User: How does the starting nanobody sit on its target, the PEP-utilising enzyme mobile domain-containing protein from an Acidimicrobiaceae bacterium?

Target: MEQIGRGDPTYEFGTARGTWRRLEGPGDVLDLMDRGAEGIVAVIRDAGATFLSPIFDELAGVVCTGGTIRSHIGIVSREFRVPGVIAADLSSEPPDGTLVELDGATGTVTRIEP

Starting nanobody: QVQLQESGGGLVQAGGSLRLSCAASGTTFSENTMGWYRQAPGKEREFVATINRLGYALYADSVKGRFTISRDNAKNTVYLQMNSLKPEDTAVYYCAVRLRGIPSKKYWGQGTQVTVSS

Predicted structure:
């Protein structure tokens, strides 16, 4: 297992696992809205982003490299109880599809090796 | 069993309007993502519009500003309001549902024909 980043957990969610998916804007969300977002850890840059709204409540988790726990993503993470790590400092970024774990006590993001 | 029944198709002149309806049964409608797709003869089925359980809608670029998807959870029905119709909108229109928690699987209606004459 390899730690790939750390940030501020949005609430105390224990641990959460999902598959890493970098999303940059609304175009990236259409496929997930059509197919569903269960099991996805969405990875975004903008903590004020609203383009996740159509899929947010289905996500396994969210990692945001900006903002604070008071930002929009932090608010909706707590509201929908979707595990979140915000203000994340990523030391590496794995390919999309990589299984990762979020730790709600430490804010660590860990790559899970088969 | 999930069942979808489309209605409201027909023949209309270019510039006209139609409203499609799709009644759903065999599922908890309010929890699901609903969509409209279309297939013209000899072409692949293409995305038109989708609406999630919270009412957030997305549209294909070719129909933005002309088509509006909506849902009525009390009637288990999704609608497609089609305005400013063009001959290229001619197709069989299909209703689809994606069940919450079951990614990548859609259930389809039998379709309703929309024909737009010039």
């Amino acid at each position: 297992m390899e730690q790939i980043g750390r940030g501020d957990p949005t609430y105390e969610f224990g641990t959460a696992r999902g598959t890493w998916r970098r999303l940059e804007g609304p175009g990236d969300v259409l496929d997930l809205m059509d197919r569903g977002a269960e099991g996805i850890v969405a990875v975004i840059r903008d903590a004020g982003a609203t383009f996740l709204s159509p899929i947010f409540d289905e996500l396994a988790g969210v990692v945001c490299t900006g903002g604070t726990i008071r930002s929009h993503i932090g608010i909706v993470s707590r509201e929908f109880r979707v595990p979140g790590v915000i203000a994340a400092d990523l030391s590496s970024e794995p390919p999309d599809g990589t299984l990762v774990e979020l730790d709600g006590a430490t804010g660590t993001v860990t790559r899970i090796e088969p | 069993q999930v069942q979808l029944q489309e209605s409201g198709g027909g023949l209309v002149q270019a510039g006209g309007s139609l409203r499609l309806s799709c009644a759903a049964s065999g599922t908890t409608f309010s929890e699901n993502t609903m969509g409209w797709y279309r297939q013209a003869p000899g072409k692949e089925r293409e995305f038109v519009a989708t609406i999630n359980r919270l009412g957030y809608a997305l549209y294909a670029d070719s129909v933005k500003g002309r088509f509006t998807i909506s849902r009525d959870n009390a009637k288990n029905t999704v609608y497609l309001q089609m305005n400013s119709l063009k001959p290229e909108d001619t197709a069989v229109y299909y209703c689809a549902v994606r069940l919450r928690g079951i990614p990548s699987k859609k259930y389809w209606g039998q379709g309703t024909q929309v024909t737009v004459s010039s």

Reply: It has no convincing pose. All structures and binding effects here are computed, not measured. Numbering runs sequentially along each chain, without an antibody scheme. Substitutions are always in the binder, and each design is compared with the baseline, the best so far.

User: Does changing serine 104 to asparagine, in CDR3, tighten or loosen binding? There are no reliable contacts to go on.

Reply: Predicted binding is tighter, and this becomes the baseline. A pose emerges, with a hydrogen bond between the backbones of Asn104 and target Arg35. Any side chain could leave that bond available, so asparagine's advantage is unclear.

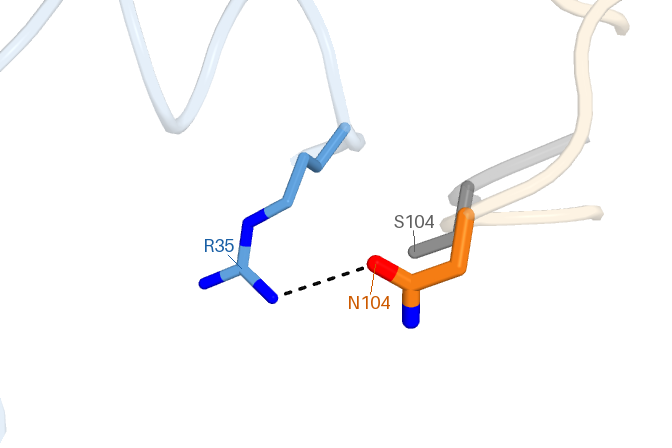
Serine 104 to asparagine beside target Arg35, with the old side chain gray, the new one orange and target residues blue. Only one of the repeated predictions is pictured each time, with dashes for its possible hydrogen bonds; the text follows the consensus of the predictions, so the two can differ.

User: Characterise isoleucine 51 to valine, leucine 54 to histidine and arginine 98 to glutamate together. In CDR2, Ile51 grazes target Met33 and Leu54 lies against target Asp57 and Phe80. Arg98, in CDR3, forms salt bridges with target Glu38 and Glu58, hydrogen-bonds to the Met33 backbone and rests on Arg35 and Gly36.

Reply: Very unfavourable: predicted binding suffers badly, and no reliable pose remains. Glutamate facing two glutamates probably repels them, though no substitution is isolated.

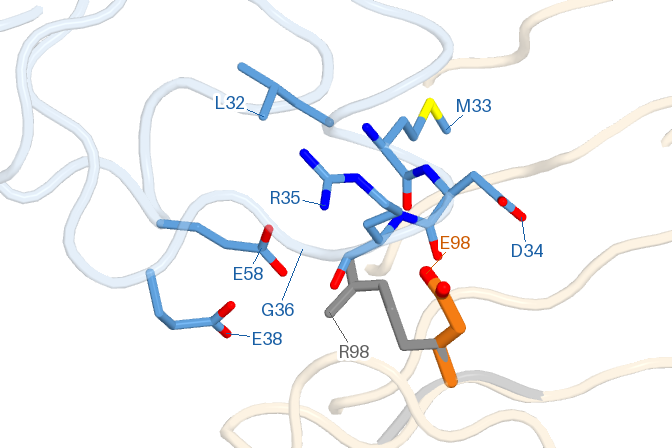
Arginine 98 to glutamate, overlaid on the baseline pose near target Met33, Glu38 and Glu58.

User: True or false: leucine 58 to arginine costs binding. This CDR2 leucine nestles against target Leu30 and Met33.

Reply: True, the predicted loss is large, and the pose becomes uncertain. That greasy helical patch probably cannot accommodate a charge.

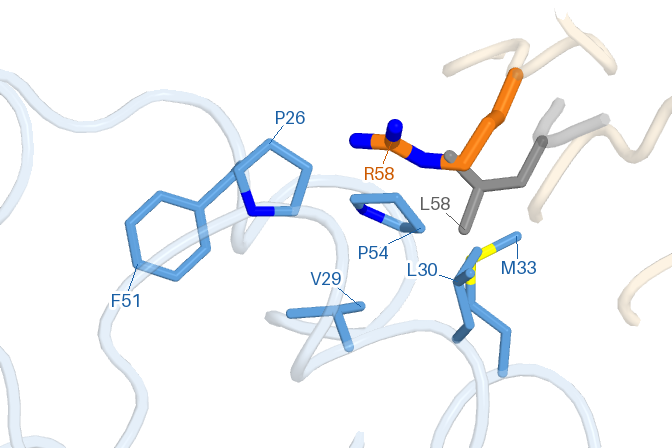
Leucine 58 to arginine near target Leu30, Met33, Phe51 and Pro54.

User: Is combining arginine 53 to asparagine, asparagine 104 to threonine and lysine 106 to isoleucine bad news? Arg53 in CDR2 pairs with target Asp57, Lys106 in CDR3 with target Asp34, and Asn104 has its backbone bond.

Reply: Yes, very bad news for predicted binding, with no settled pose. Removing two salt bridges is a plausible cause, but the effects cannot be separated.

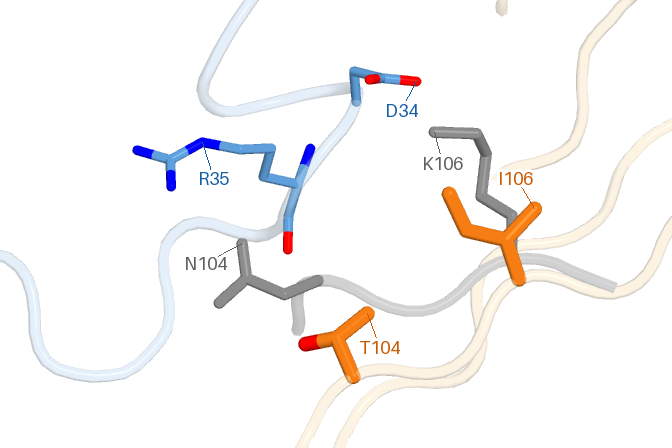
Asparagine 104 to threonine and lysine 106 to isoleucine, overlaid on the baseline pose beside target Asp34 and Arg35.

User: Does threonine 50 to serine improve recognition? This CDR2 threonine touches target Met33.

Reply: Yes, predicted recognition improves, and the substitution joins the baseline. Ser50 keeps that contact and binder Thr33 also reaches Met33, while binder Tyr56 leaves target Pro54. Dropping a methyl group may let the methionine settle closer.

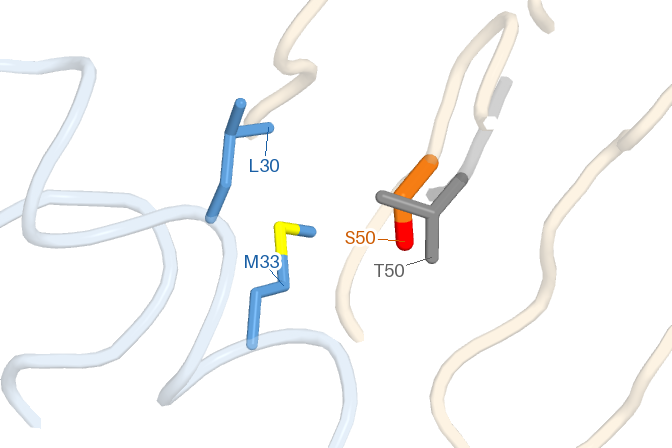
Threonine 50 to serine beside target Leu30 and Met33.

User: Is binding tighter or looser with leucine 54 to methionine, where the leucine meets target Asp57 and Phe80?

Reply: Looser, by prediction. Met54 keeps Phe80 but loses Asp57, although binder Tyr56 returns to target Pro54. Leucine's branched shape may fill this spot better than a flexible chain.

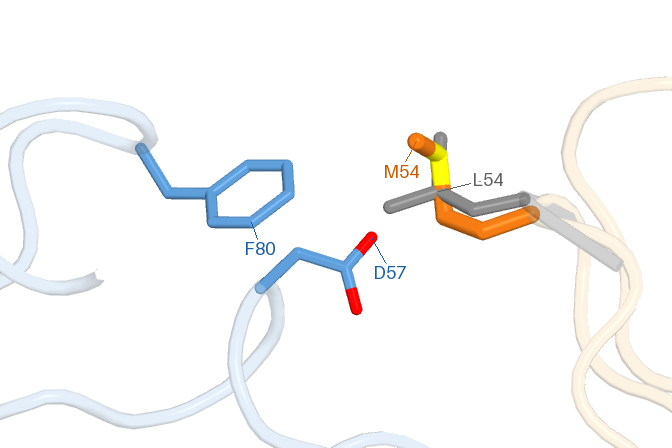
Leucine 54 to methionine beside target Asp57 and Phe80.

User: Characterise arginine 100 to tyrosine. This CDR3 arginine only brushes target Glu38.

Reply: Unfavourable: modelled binding weakens. Tyr100 lies against target Glu58, but a neutral ring probably suits these acidic surroundings less than a positive charge does.

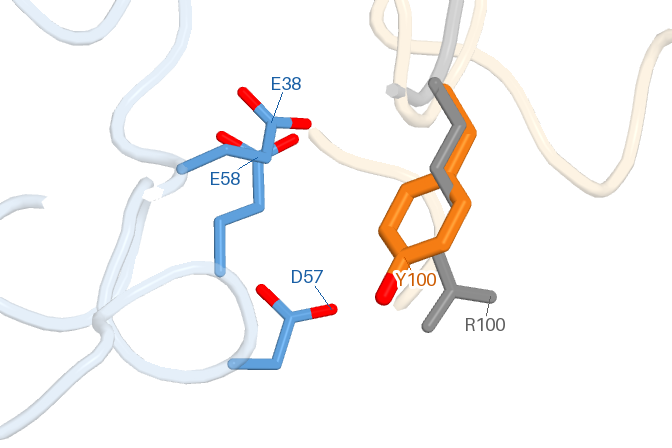
Arginine 100 to tyrosine near target Glu38, Asp57 and Glu58.

User: True or false: alanine 57 to glutamine, at a CDR2 position without lasting target contact, costs binding.

Reply: True, binding is predicted to fall. Gln57 makes no lasting contact either, yet binder Thr33 and Ser50 both lose target Met33. The effect may be indirect, through the loop's shape.

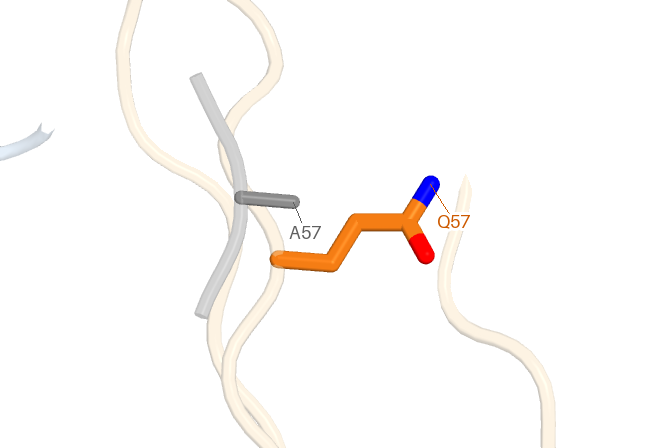
Alanine 57 to glutamine, with no target residue close enough to draw.

User: Is it bad news to combine threonine 33 to aspartate, leucine 54 to valine and asparagine 104 to histidine? Thr33, in CDR1, touches target Met33, and Leu54 meets target Asp57 and Phe80. Asn104 now has two hydrogen bonds to target Arg35.

Reply: Yes, predicted binding is far worse and the pose is unresolved. A charge beside methionine or a shorter reach toward phenylalanine could each contribute.

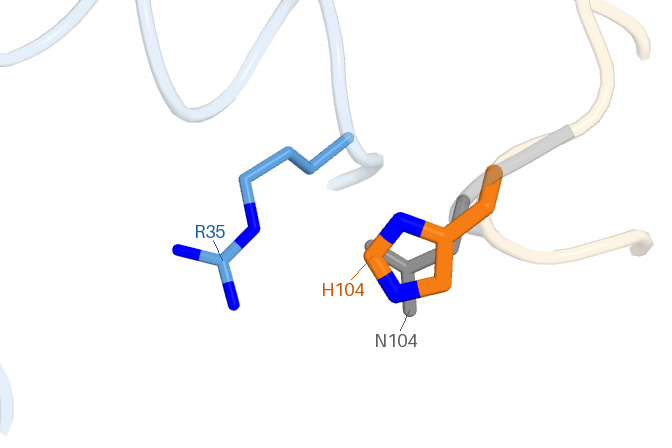
Asparagine 104 to histidine beside target Arg35.

User: Does glutamate 31 to glutamine improve recognition? This CDR1 residue has no persistent partner on the target.

Reply: No, predicted recognition is about the same, so the baseline stays. Gln31 also finds no partner, which probably explains why its charge matters little.

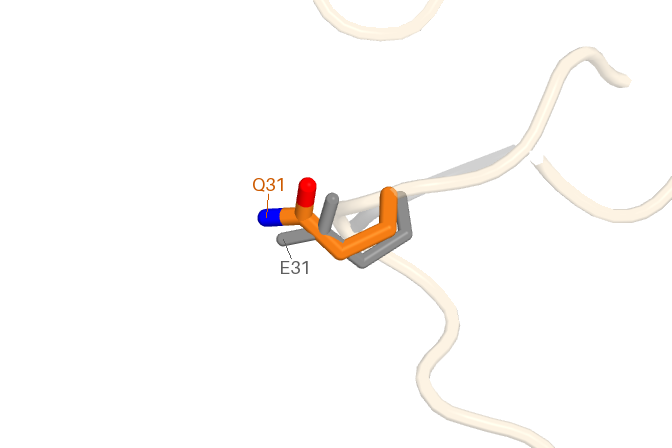
Glutamate 31 to glutamine, with no target residue within drawing range.

User: Does leucine 54 to glycine, at the contact with target Asp57 and Phe80, bind more tightly or more loosely?

Reply: Far more loosely in the prediction, without a dependable pose. Glycine offers no side chain to cover Phe80 and may also slacken the loop.

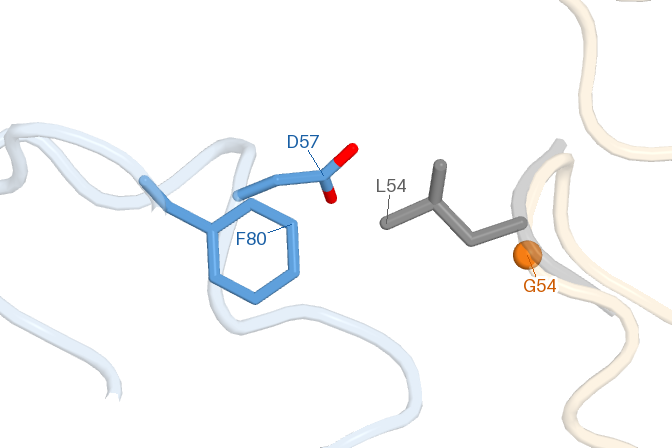
Leucine 54 to glycine beside target Asp57 and Phe80.

User: Characterise asparagine 52 to valine, alanine 57 to leucine and arginine 98 to leucine together. Asn52, in CDR2, hydrogen-bonds to the target backbone at Ser53 and Pro54. Ala57 has no stable contact, and Arg98 holds target Glu38, Glu58 and the Met33 backbone.

Reply: Strongly unfavourable: computed binding drops and no clear pose survives. Hydrocarbon side chains cannot replace those polar bonds, a likely cause, although the blame cannot be divided.

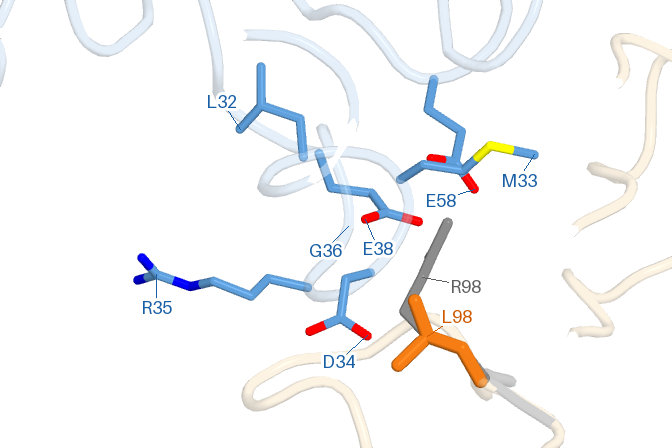
Arginine 98 to leucine, overlaid on the baseline pose near target Met33, Glu38 and Glu58.

User: True or false: asparagine 104, doubly hydrogen-bonded to target Arg35, can change to tyrosine only at a cost in binding.

Reply: True, predicted binding declines. Tyr104 keeps the backbone bond and leans on Arg35, but the second hydrogen bond goes. The ring may simply be too bulky here.

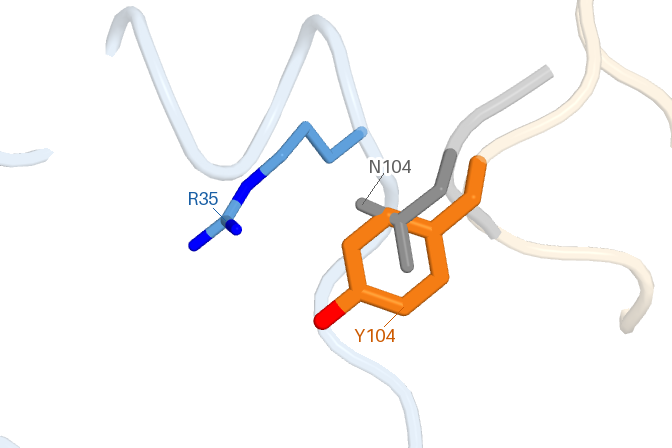
Asparagine 104 to tyrosine beside target Arg35.

User: Are tyrosine 56 to leucine, arginine 98 to histidine and arginine 100 to tyrosine bad news together? Tyr56, in CDR2, rests on target Ser53. Arg98 bridges target Glu38 and Glu58, and Arg100 skims Glu38.

Reply: Yes, predicted binding falls sharply, leaving no credible pose. Tyr100 is already unfavourable alone, and a short, mostly neutral histidine probably cannot sustain Arg98's salt bridges.

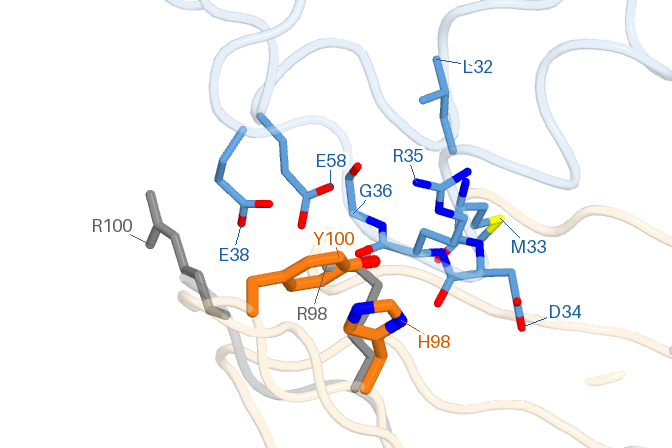
Arginine 98 to histidine and arginine 100 to tyrosine, overlaid on the baseline pose near target Glu38 and Glu58.

User: Does recognition improve with alanine 57 to proline, isoleucine 102 to proline and asparagine 104 to serine? Neither Ala57 nor CDR3's Ile102 steadily touches the target, while Asn104 bonds to target Arg35.

Reply: Yes, predicted recognition improves greatly, and all three enter the baseline. The pose shifts. Pro57 grazes target Ser53, Pro102 has no steady contact, and Ser104 brushes target Asp34 and Arg35. Binder Thr33 moves to target Pro54, hydrogen-bonding to its backbone, and framework Phe47 takes over target Met33 from Thr33 and Ser50. Binder Tyr37 loses a hydrogen bond to target Asp34. The prolines may stiffen the loops helpfully, but no single substitution can be credited.

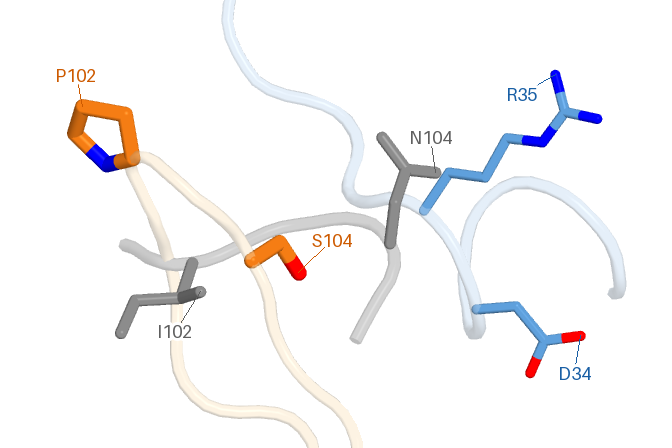
Asparagine 104 to serine and isoleucine 102 to proline near target Asp34 and Arg35, with the old binder overlaid on the new pose.

User: Is binding tighter or looser with threonine 33 to valine, leucine 54 to valine and proline 57 to leucine? Thr33 bonds to target Pro54, Leu54 now meets target Glu79 and Phe80, and Pro57 grazes target Ser53.

Reply: Much looser by prediction, with no trustworthy pose. Val33 lacks a hydroxyl, Val54 is shorter and Leu57 frees the backbone, so any of them might contribute.

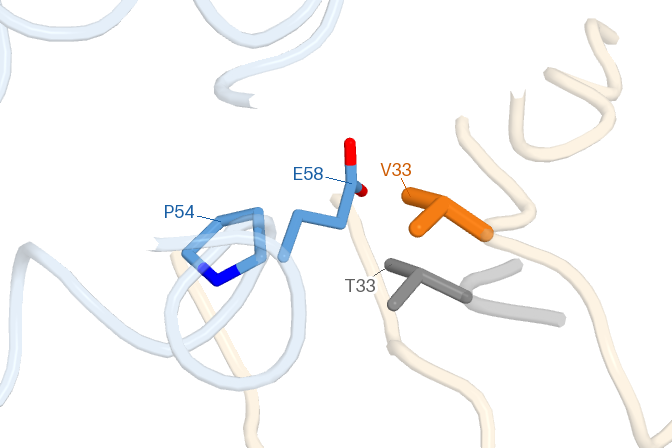
Threonine 33 to valine near target Pro54 and Glu58.

User: Which design is best overall?

Reply: The one carrying threonine 50 to serine, alanine 57 to proline and isoleucine 102 to proline, with Ser104 restored. Its predicted binding far exceeds the start's, and its interface is modelled with confidence.

Final nanobody: QVQLQESGGGLVQAGGSLRLSCAASGTTFSENTMGWYRQAPGKEREFVASINRLGYPLYADSVKGRFTISRDNAKNTVYLQMNSLKPEDTAVYYCAVRLRGPPSKKYWGQGTQVTVSS

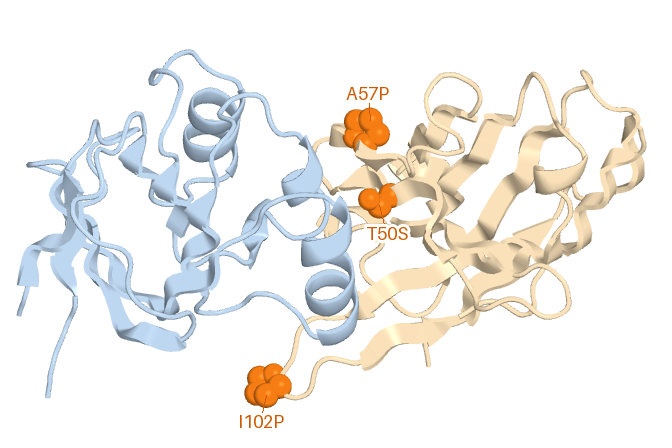
The final complex, with the target pale blue, the binder pale orange and side chains that differ from the start as orange spheres.

User: What does this target want from a binder?

Reply: The predictions favour positive charges facing its acidic residues: binder Arg53 to target Asp57, Arg98 to Glu58, Arg100 to Glu38 and Lys106 to Asp34. Of these, only Arg100 is changed in isolation.

They also favour nonpolar cover for its hydrophobic patches: binder Phe47 on target Leu30 and Met33, Leu58 on Phe51 and Pro54, and Leu54 on Phe80. Binder Tyr56 lies along target His72, Val76 and Phe80 and hydrogen-bonds to Glu79. Small polar side chains, binder Thr33 and Asn52, bond to the target backbone at Pro54 and Ser53. Ser50 and the combination of Pro57, Pro102 and Ser104 appear to support this fit.

In the binder, the predictions argue against a charge at 58, methionine or glycine at 54, glutamine at 57, tyrosine at 100 or 104, and combinations that strip away salt bridges.